# Nanobody variants against a DUF4440 domain-containing protein

Target, a DUF4440 domain-containing protein from the Rhodococcus erythropolis group: MTHARTPADLHRLFGGALERRDLEALISLFDDEAVLDMGGELVSGQDNLRDALSAYLALDLTMEISTRSVHESGGIALLAAEWKSAPRTNPSLISEGVSVEVARRQPDGRWLFLVDVPSFGAN

Starting nanobody (numbered sequentially, not by an antibody scheme): QVQLVESGGGLVQAGGSLRLSCAASGYIGDILQMGWYRQAPGKERELVAGIYLAVNLGYYADSVKGRFTISRDNAKNTVYLQMNSLKPEDTAVYYCAANEEYYGEPDYWGQGTQVTVSS

Here is the predicted structure of the unmutated complex.
């Protein structure tokens, strides 16, 4: 089972899918209506999201992600995580930041990302 | 052939801010990363910050994290380095650089722009 049963599962599953370079697993974590803030460029729609996530996979990055907080009310959760990544071929080129996400629970009980801001508060 | 032209250098007091720009022109379609290096007198050129152009993901040297921010404009052929909370040790010639691969030495360099931070 590769579905998020709690909001925090989303961070773990995302990190795992990125490490495996599994695009379909990454896509499966996002709500059909999801919006991704890709460094100040908003990405929406499944085709556009697939293109953006595919570009991330092309970097072949490692991912360390640690959930900082989860605030849940009803079927909505606000998540924050600290993350660090680097190319496998050059681990000294470290990227890091704090992500903030809104997740929404589905009728079948799965949690999906609805809004994803990977570099929250960055200029 | 790719040409990189820096601008925005100058003299500023410690604690101040500067914004460097790097405009890229020529055969830029194969560029995967752009970034900034700096060289202080008597020291080797060192990485300051870089950005993966396909995903707008920045990376930084430890000495500038939290103070410097790399970004690009909507045209995607100009890269900026916002330098805040400047210290005298940030004094250097700053060079724009571009790579056609995700690692290794930059393939192209700009002419450099002087940044001087007075105490």
């Amino acid at each position: 089972m590769t579905h998020a049963r709690t909001p925090a599962d989303l961070h773990r599953l995302f990190g795992g899918a990125l490490e495996r370079r599994d695009l379909e697993a990454l896509i499966s974590l996002f709500d059909d209506e999801a919006v991704l803030d890709m460094g100040g460029e908003l990405v929406s729609g499944q085709d556009n999201l697939r293109d953006a996530l595919s570009a991330y996979l092309a970097l072949d990055l490692t991912m360390e992600i640690s959930t900082r907080s989860v605030h849940e009310s009803g079927g909505i959760a606000l998540l924050a995580a600290e993350w660090k990544s680097a190319p496998r071929t050059n681990p000294s080129l470290i990227s890091e930041g704090v992500s903030v996400e809104v997740a929404r629970r589905q009728p079948d009980g799965r949690w999906l990302f609805l809004v994803d801001v990977p570099s929250f508060g960055a200029n | 052939q790719v040409q990189l032209v820096e601008s925005g250098g100058g003299l500023v007091q410690a604690g101040g801010s500067l914004r460097l720009s790097c405009a890229a022109s020529g055969y830029i379609g194969d560029i995967l990363q752009m970034g900034w290096y700096r060289q202080a007198p008597g020291k080797e050129r060192e990485l300051v910050a870089g950005i993966y152009l396909a995903v707008n993901l920045g990376y930084y040297a430890d000495s500038v994290k939290g103070r410097f921010t790399i970004s690009r404009d909507n045209a995607k052929n100009t890269v900026y380095l916002q330098m805040n909370s400047l210290k005298p040790e940030d004094t250097a010639v700053y060079y724009c650089a571009a790579n056609e691969e995700y690692y290794g030495e930059p393939d192209y360099w700009g002419q450099g722009t002087q940044v001087t931070v007075s105490s």

All structures and binding effects described here were predicted by computation, and none was measured.

## V55L/Y103Q

V55L/Y103Q underperformed the starting sequence in silico. In CDR2, V55 lay against target M38, A55 and Y56, and the longer leucine kept these contacts while reaching target L59. In CDR3, Y103 had only grazed target T89 and N90, and glutamine grazed T89. These contacts did not explain the decline, and neither mutation was kept.

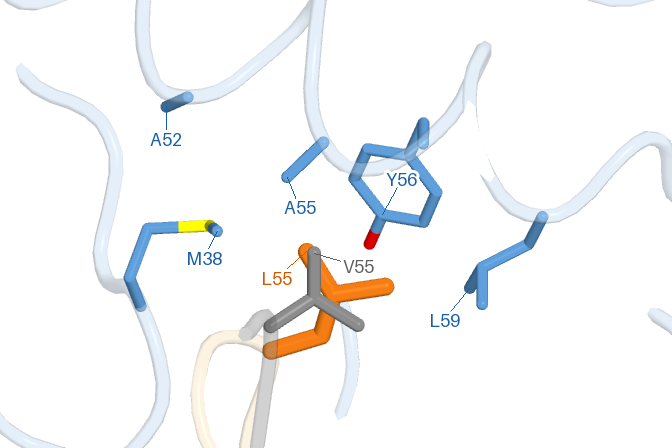
V55L with target M38, A55, Y56 and L59, showing the old side chain in gray, the new in orange and the target in blue. Only one of the repeated predictions is pictured each time, with dashes for its possible hydrogen bonds; the text follows the consensus of the predictions, so the two can differ.

## Y52M/Y103K

This pair was expected to reduce affinity sharply. The ring of Y52, in CDR2, had rested on target L59, but the variant could not be placed reliably on the target. Flexible methionine may have been a poor substitute for a rigid ring, although the new CDR3 charge could also have contributed.

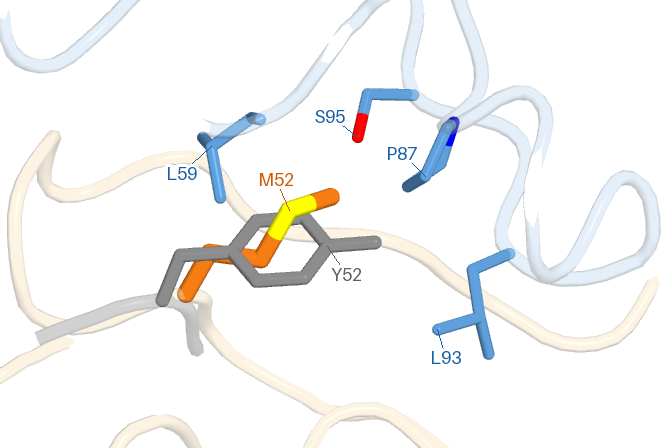
Y52M with target L59, P87, L93 and S95.

## Y52W/L57Y

Y52W/L57Y fell far below the parent sequence in silico, and no dependable binding arrangement emerged. The mutations enlarged both Y52, beside target L59, and its CDR2 neighbor L57, which lay against target W83 and S95. Crowding was a plausible cause.

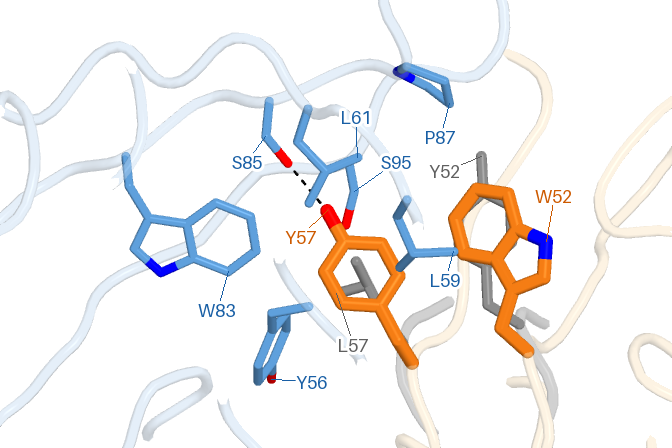
Y52W and L57Y with target Y56, L59, L61, W83 and S95.

## Y52V/G58S

A large loss of affinity was predicted for Y52V/G58S, whose position on the target was uncertain. Valine may have been too short to cover target L59 as tyrosine had. G58, in CDR2, had hydrogen-bonded to target S95 through its backbone, which serine could in principle also do.

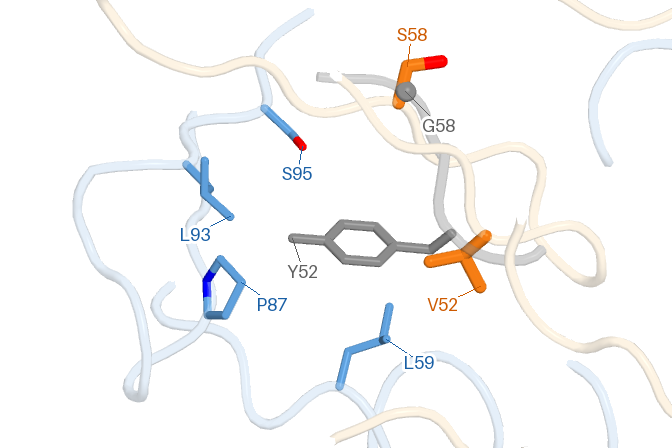
Y52V and G58S with target L59, P87, L93 and S95.

## Y52I/A54L

This variant also underperformed heavily in silico, with no trustworthy model of the complex. Isoleucine replaced the ring on target L59, while leucine added bulk where the CDR2 alanine had only brushed target M38 and A55. Position 52 was the common factor in the large losses so far, suggesting that hydrophobicity alone was insufficient there.

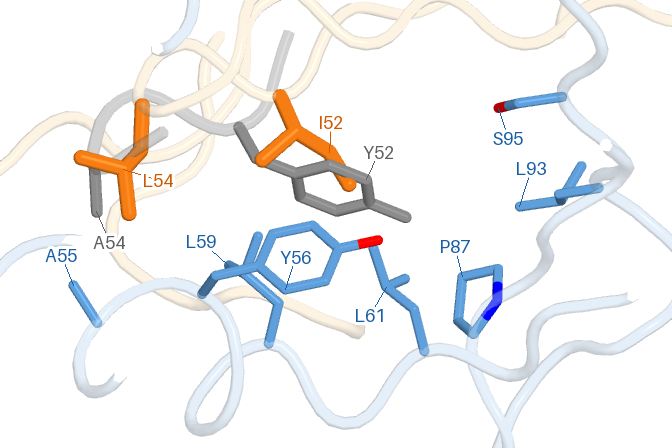
Y52I and A54L with target A55, Y56, L59 and L61.

## N56D/G58R

N56D/G58R was expected to leave affinity about unchanged. In CDR2, N56 had lightly touched target M38, G39 and E41, whereas aspartate settled against G39. R58 preserved the backbone hydrogen bond to target S95 and added a bond to target N123. Position 58 could therefore accommodate a long side chain, but the starting design remained the parent sequence.

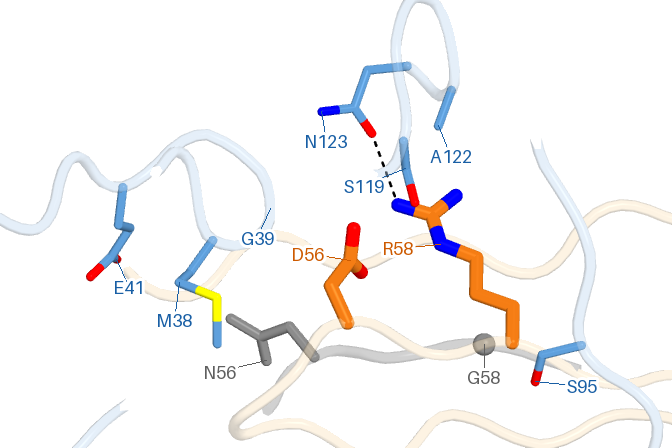
N56D and G58R with target M38, G39, E41, S95 and N123.

## G58Y/Y59E

Predicted affinity dropped steeply with G58Y/Y59E, and the model no longer settled on a binding mode. Y59, in CDR2, had lain against target L93, a nonpolar partner ill-suited to a charged glutamate. A bulky ring at position 58 might also have disturbed the backbone bond to target S95.

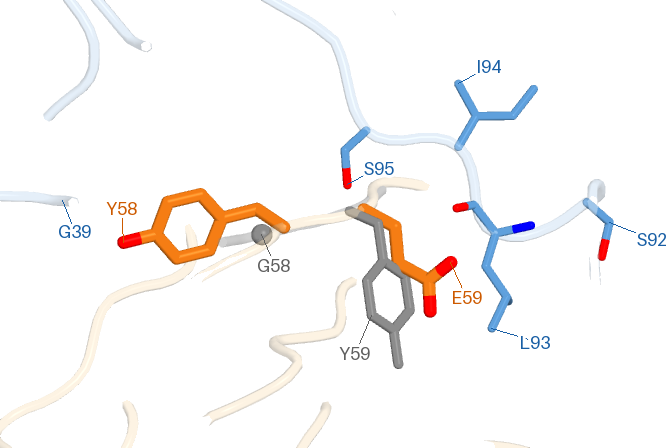
G58Y and Y59E laid onto the parent's pose, with target G39, L93, I94 and S95.

## I31V/Y59F

I31V/Y59F outperformed the parent sequence in silico. Position 31, in CDR1, made no lasting target contact with either side chain. F59 lay against target L93 as tyrosine had, and dropping the hydroxyl may have suited that nonpolar neighbor, though the gain could not be assigned to either mutation. The variant became the parent sequence, with Y103 now modelled against target P87 and L93 and hydrogen-bonded to the backbone of target L59.

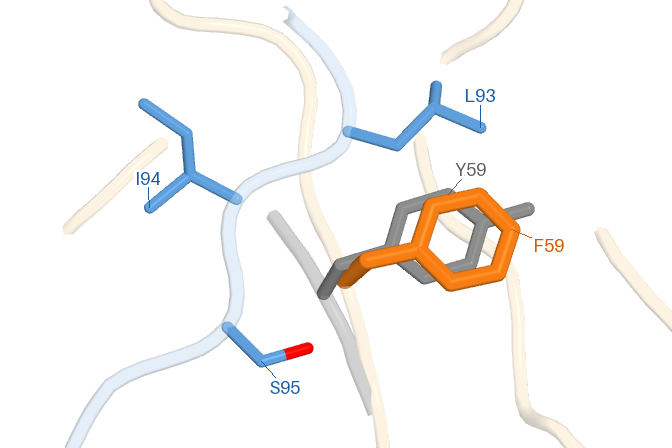
Y59F with target L93, I94 and S95.

## L57I/Y103W

These mutations were expected to reduce affinity. I57 touched target Y56 and W83 but gave up leucine's contact with target S95. W103 still covered target P87 and L93 but, lacking the tyrosine hydroxyl, lost the bond to the target L59 backbone. Binder N56 also lost a hydrogen bond to the target M38 backbone. Any of these losses may have outweighed the packing gained elsewhere.

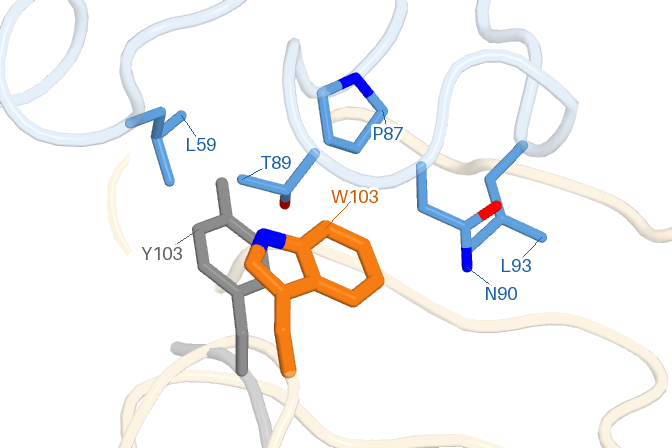
Y103W with target L59, P87, T89, N90 and L93.

## Q33M/M34I

Q33M/M34I was expected to enhance affinity. Neither CDR1 position touched the target consistently before or after, so the effect was presumably indirect, perhaps through support of the binding loops. Binder N56 switched its hydrogen bond from the backbone of target M38 to that of G39, and framework L47 met target L93. Framework K65 also approached the like-charged target K84. Both mutations joined I31V/Y59F in the parent sequence.

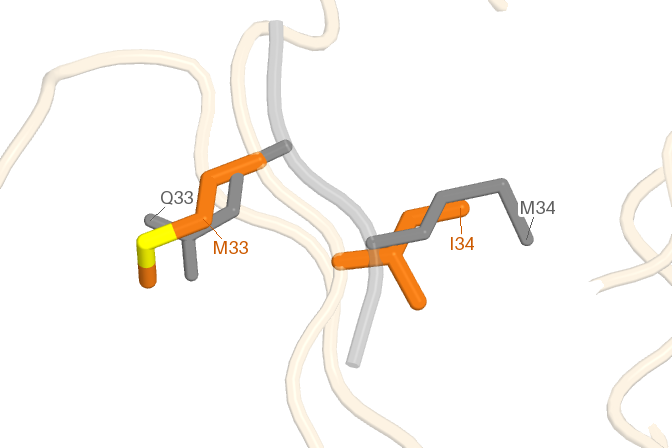
Q33M and M34I, with no target residue close enough to be drawn.

## L32K/F59Y

L32K/F59Y performed on a par with the parent sequence in silico and was not adopted. Position 32, in CDR1, still had no stable target contact. The restored Y59 lay against target L93 and I94, while binder Y52 gained a hydrogen bond to the target L93 backbone and Y103 lost its bond to target L59. Either ring appeared acceptable at position 59, which weakened the case that hydroxyl removal had driven the earlier gain.

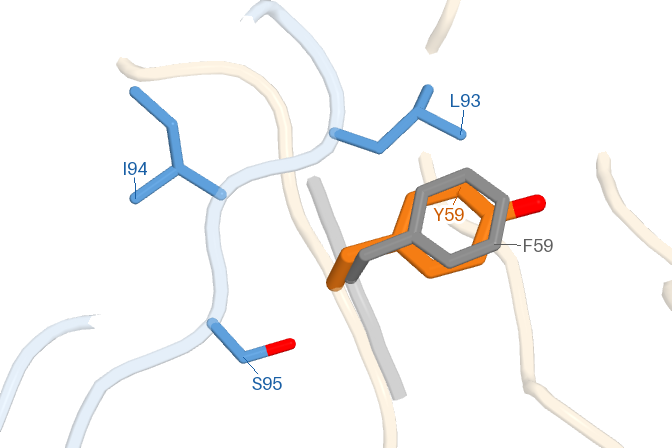
F59Y with target L93, I94 and S95.

## L57F/Y103K

The model predicted weaker binding for L57F/Y103K. F57 kept leucine's contact with target S95 and added W83, but binder V55 lost its hold on target M38 and A55, possibly displaced by the larger neighbor. K103 lay against target T89, giving up tyrosine's packing on target P87 and its hydrogen bond to the target L59 backbone.

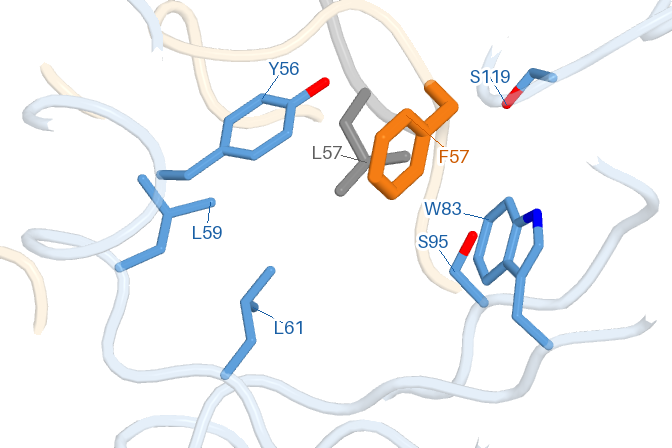
L57F with target Y56, L59, L61, W83 and S95.

## L57V/Y103K

With valine at position 57 alongside Y103K, the variant again underperformed in silico. The shorter, branched V57 touched target Y56 instead of S95, and K103 once more traded target L59 and P87 for T89. A decline with both a larger and a smaller residue at 57 cast suspicion on the shared lysine, without isolating it.

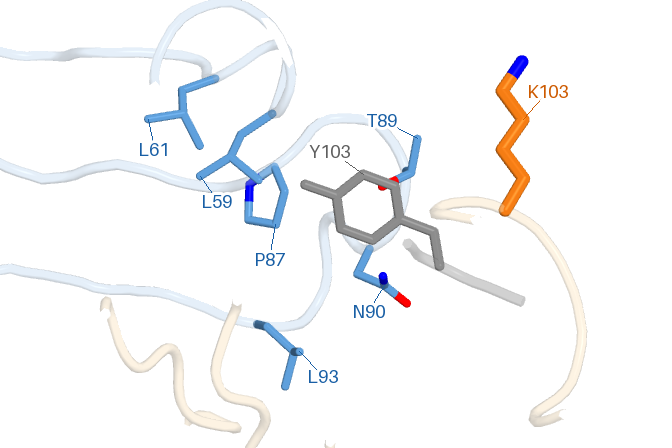
Y103K with target L59, P87, T89, N90 and L93.

## L57F/Y103G

L57F/Y103G was expected to lower affinity. F57 retained the contact with target S95, but glycine, having no side chain, lost the interactions with target L59 and P87 and only skimmed T89 and N90. Binder V55 again lost target A55. The loss of Y103 was a likely contributor, though the repeated L57F could also have been responsible.

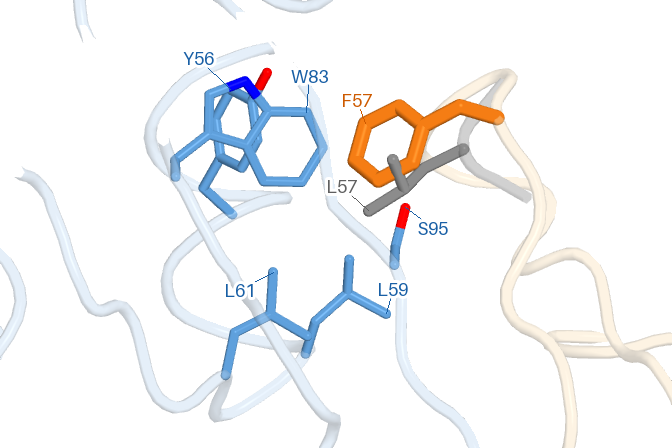
L57F with target Y56, L59, L61, W83 and S95.

## Y52L/L57I

Y52L/L57I underperformed the parent sequence by a wide margin in silico. L52 still touched target L59, while I57 exchanged target S95 for Y56, and binder N56 lost its hydrogen bond to target G39. L57I had accompanied a smaller decline in an earlier background, so the severity pointed toward position 52. Merely reaching target L59 seemed not to replace the tyrosine's shape and hydroxyl.

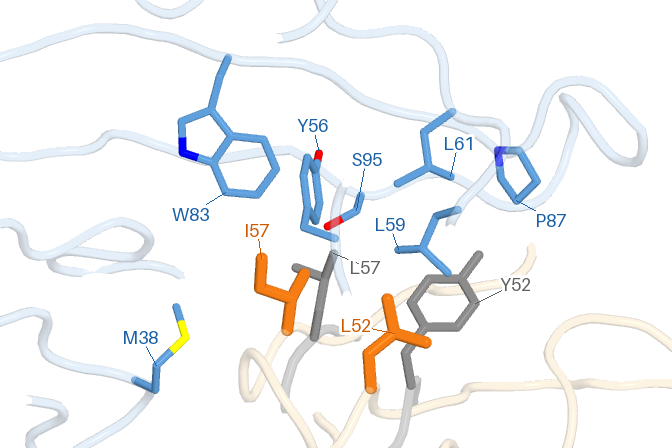
Y52L and L57I with target Y56, L59, L61, W83 and S95.

## V55W/G58L

Reduced affinity was predicted for V55W/G58L. W55 kept target M38 and Y56, lost A55, and reached L36 and A52, hydrogen-bonding to the backbone of the latter. L58 maintained the backbone bond to target S95, but binder L57 shifted from S95 to target Y56. The large indole may have gained its contacts at the expense of the rest of CDR2.

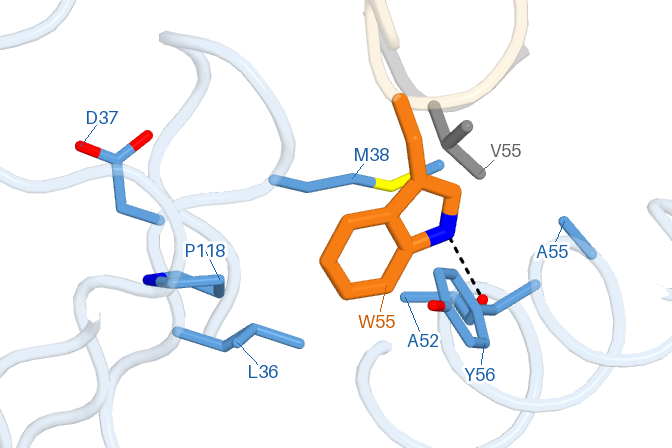
V55W with target L36, M38, A52, A55 and Y56.

## V55Y/F59M

V55Y/F59M trailed far behind the parent sequence in silico. Y55 kept valine's partners and added hydrogen bonds to the backbones of target A52 and Y56. However, M59 left target L93 for L61, P87 and S95, and binder L57 lost target S95. Extra bulk at 55, loss of the ring at 59, or both may have unsettled the loop.

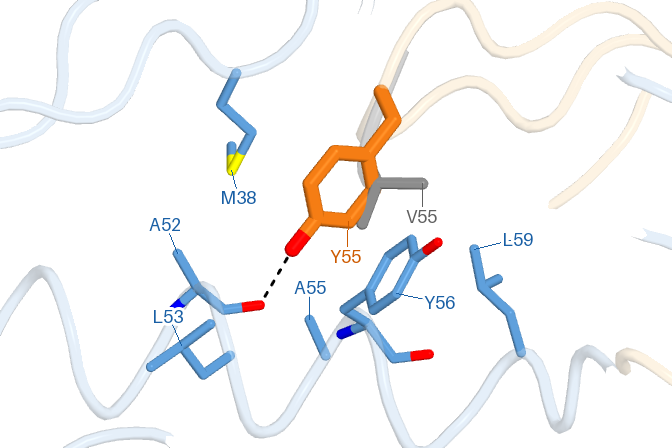
V55Y with target M38, A52, A55, Y56 and L59.

## I31V/Q33M/M34I/Y59F

The best design carried I31V/Q33M/M34I/Y59F. It far outperformed the starting nanobody in silico, and its interface was predicted with confidence.

Final sequence: QVQLVESGGGLVQAGGSLRLSCAASGYIGDVLMIGWYRQAPGKERELVAGIYLAVNLGFYADSVKGRFTISRDNAKNTVYLQMNSLKPEDTAVYYCAANEEYYGEPDYWGQGTQVTVSS

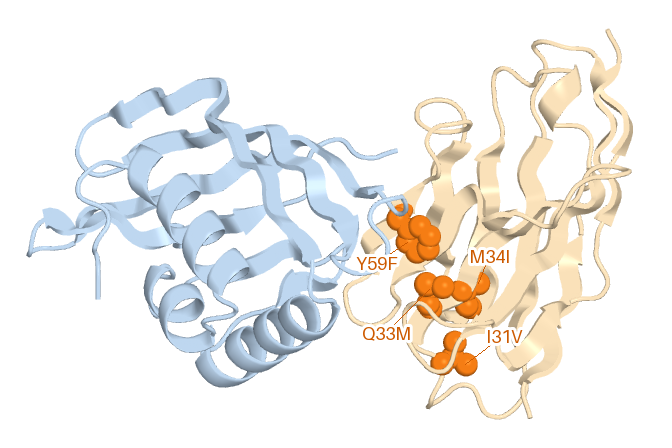
The final complex, with the target in pale blue, the binder in pale orange and the side chains that differ from the start as orange spheres.

## What the predictions favored against this target

The modelled interface centered on CDR2. The predictions favored tyrosine at binder position 52 against target L59, a compact valine at 55 against target M38, A55 and Y56, leucine at 57 against target S95, and phenylalanine or tyrosine at 59 against target L93. Binder N56 hydrogen-bonded to the target G39 backbone, while position 58 bonded to target S95 through its own backbone and did not strictly need glycine.

In CDR3, Y102 rested on target L59, and tyrosine was favored at 103, where it could both cover target P87 and bond to the target L59 backbone. The framework contributed L47 against target L93, a backbone pairing between Y60 and target I94, and a salt bridge between K65 and target E96.

The predictions argued against replacing binder Y52, L57 or Y103, enlarging V55, or removing the ring at 59, with the caveat that every mutation was tested alongside another. Added contacts often failed to help. Both improvements came from variants that preserved the chemistry of the contacting side chains and altered CDR1 residues with no steady target contact.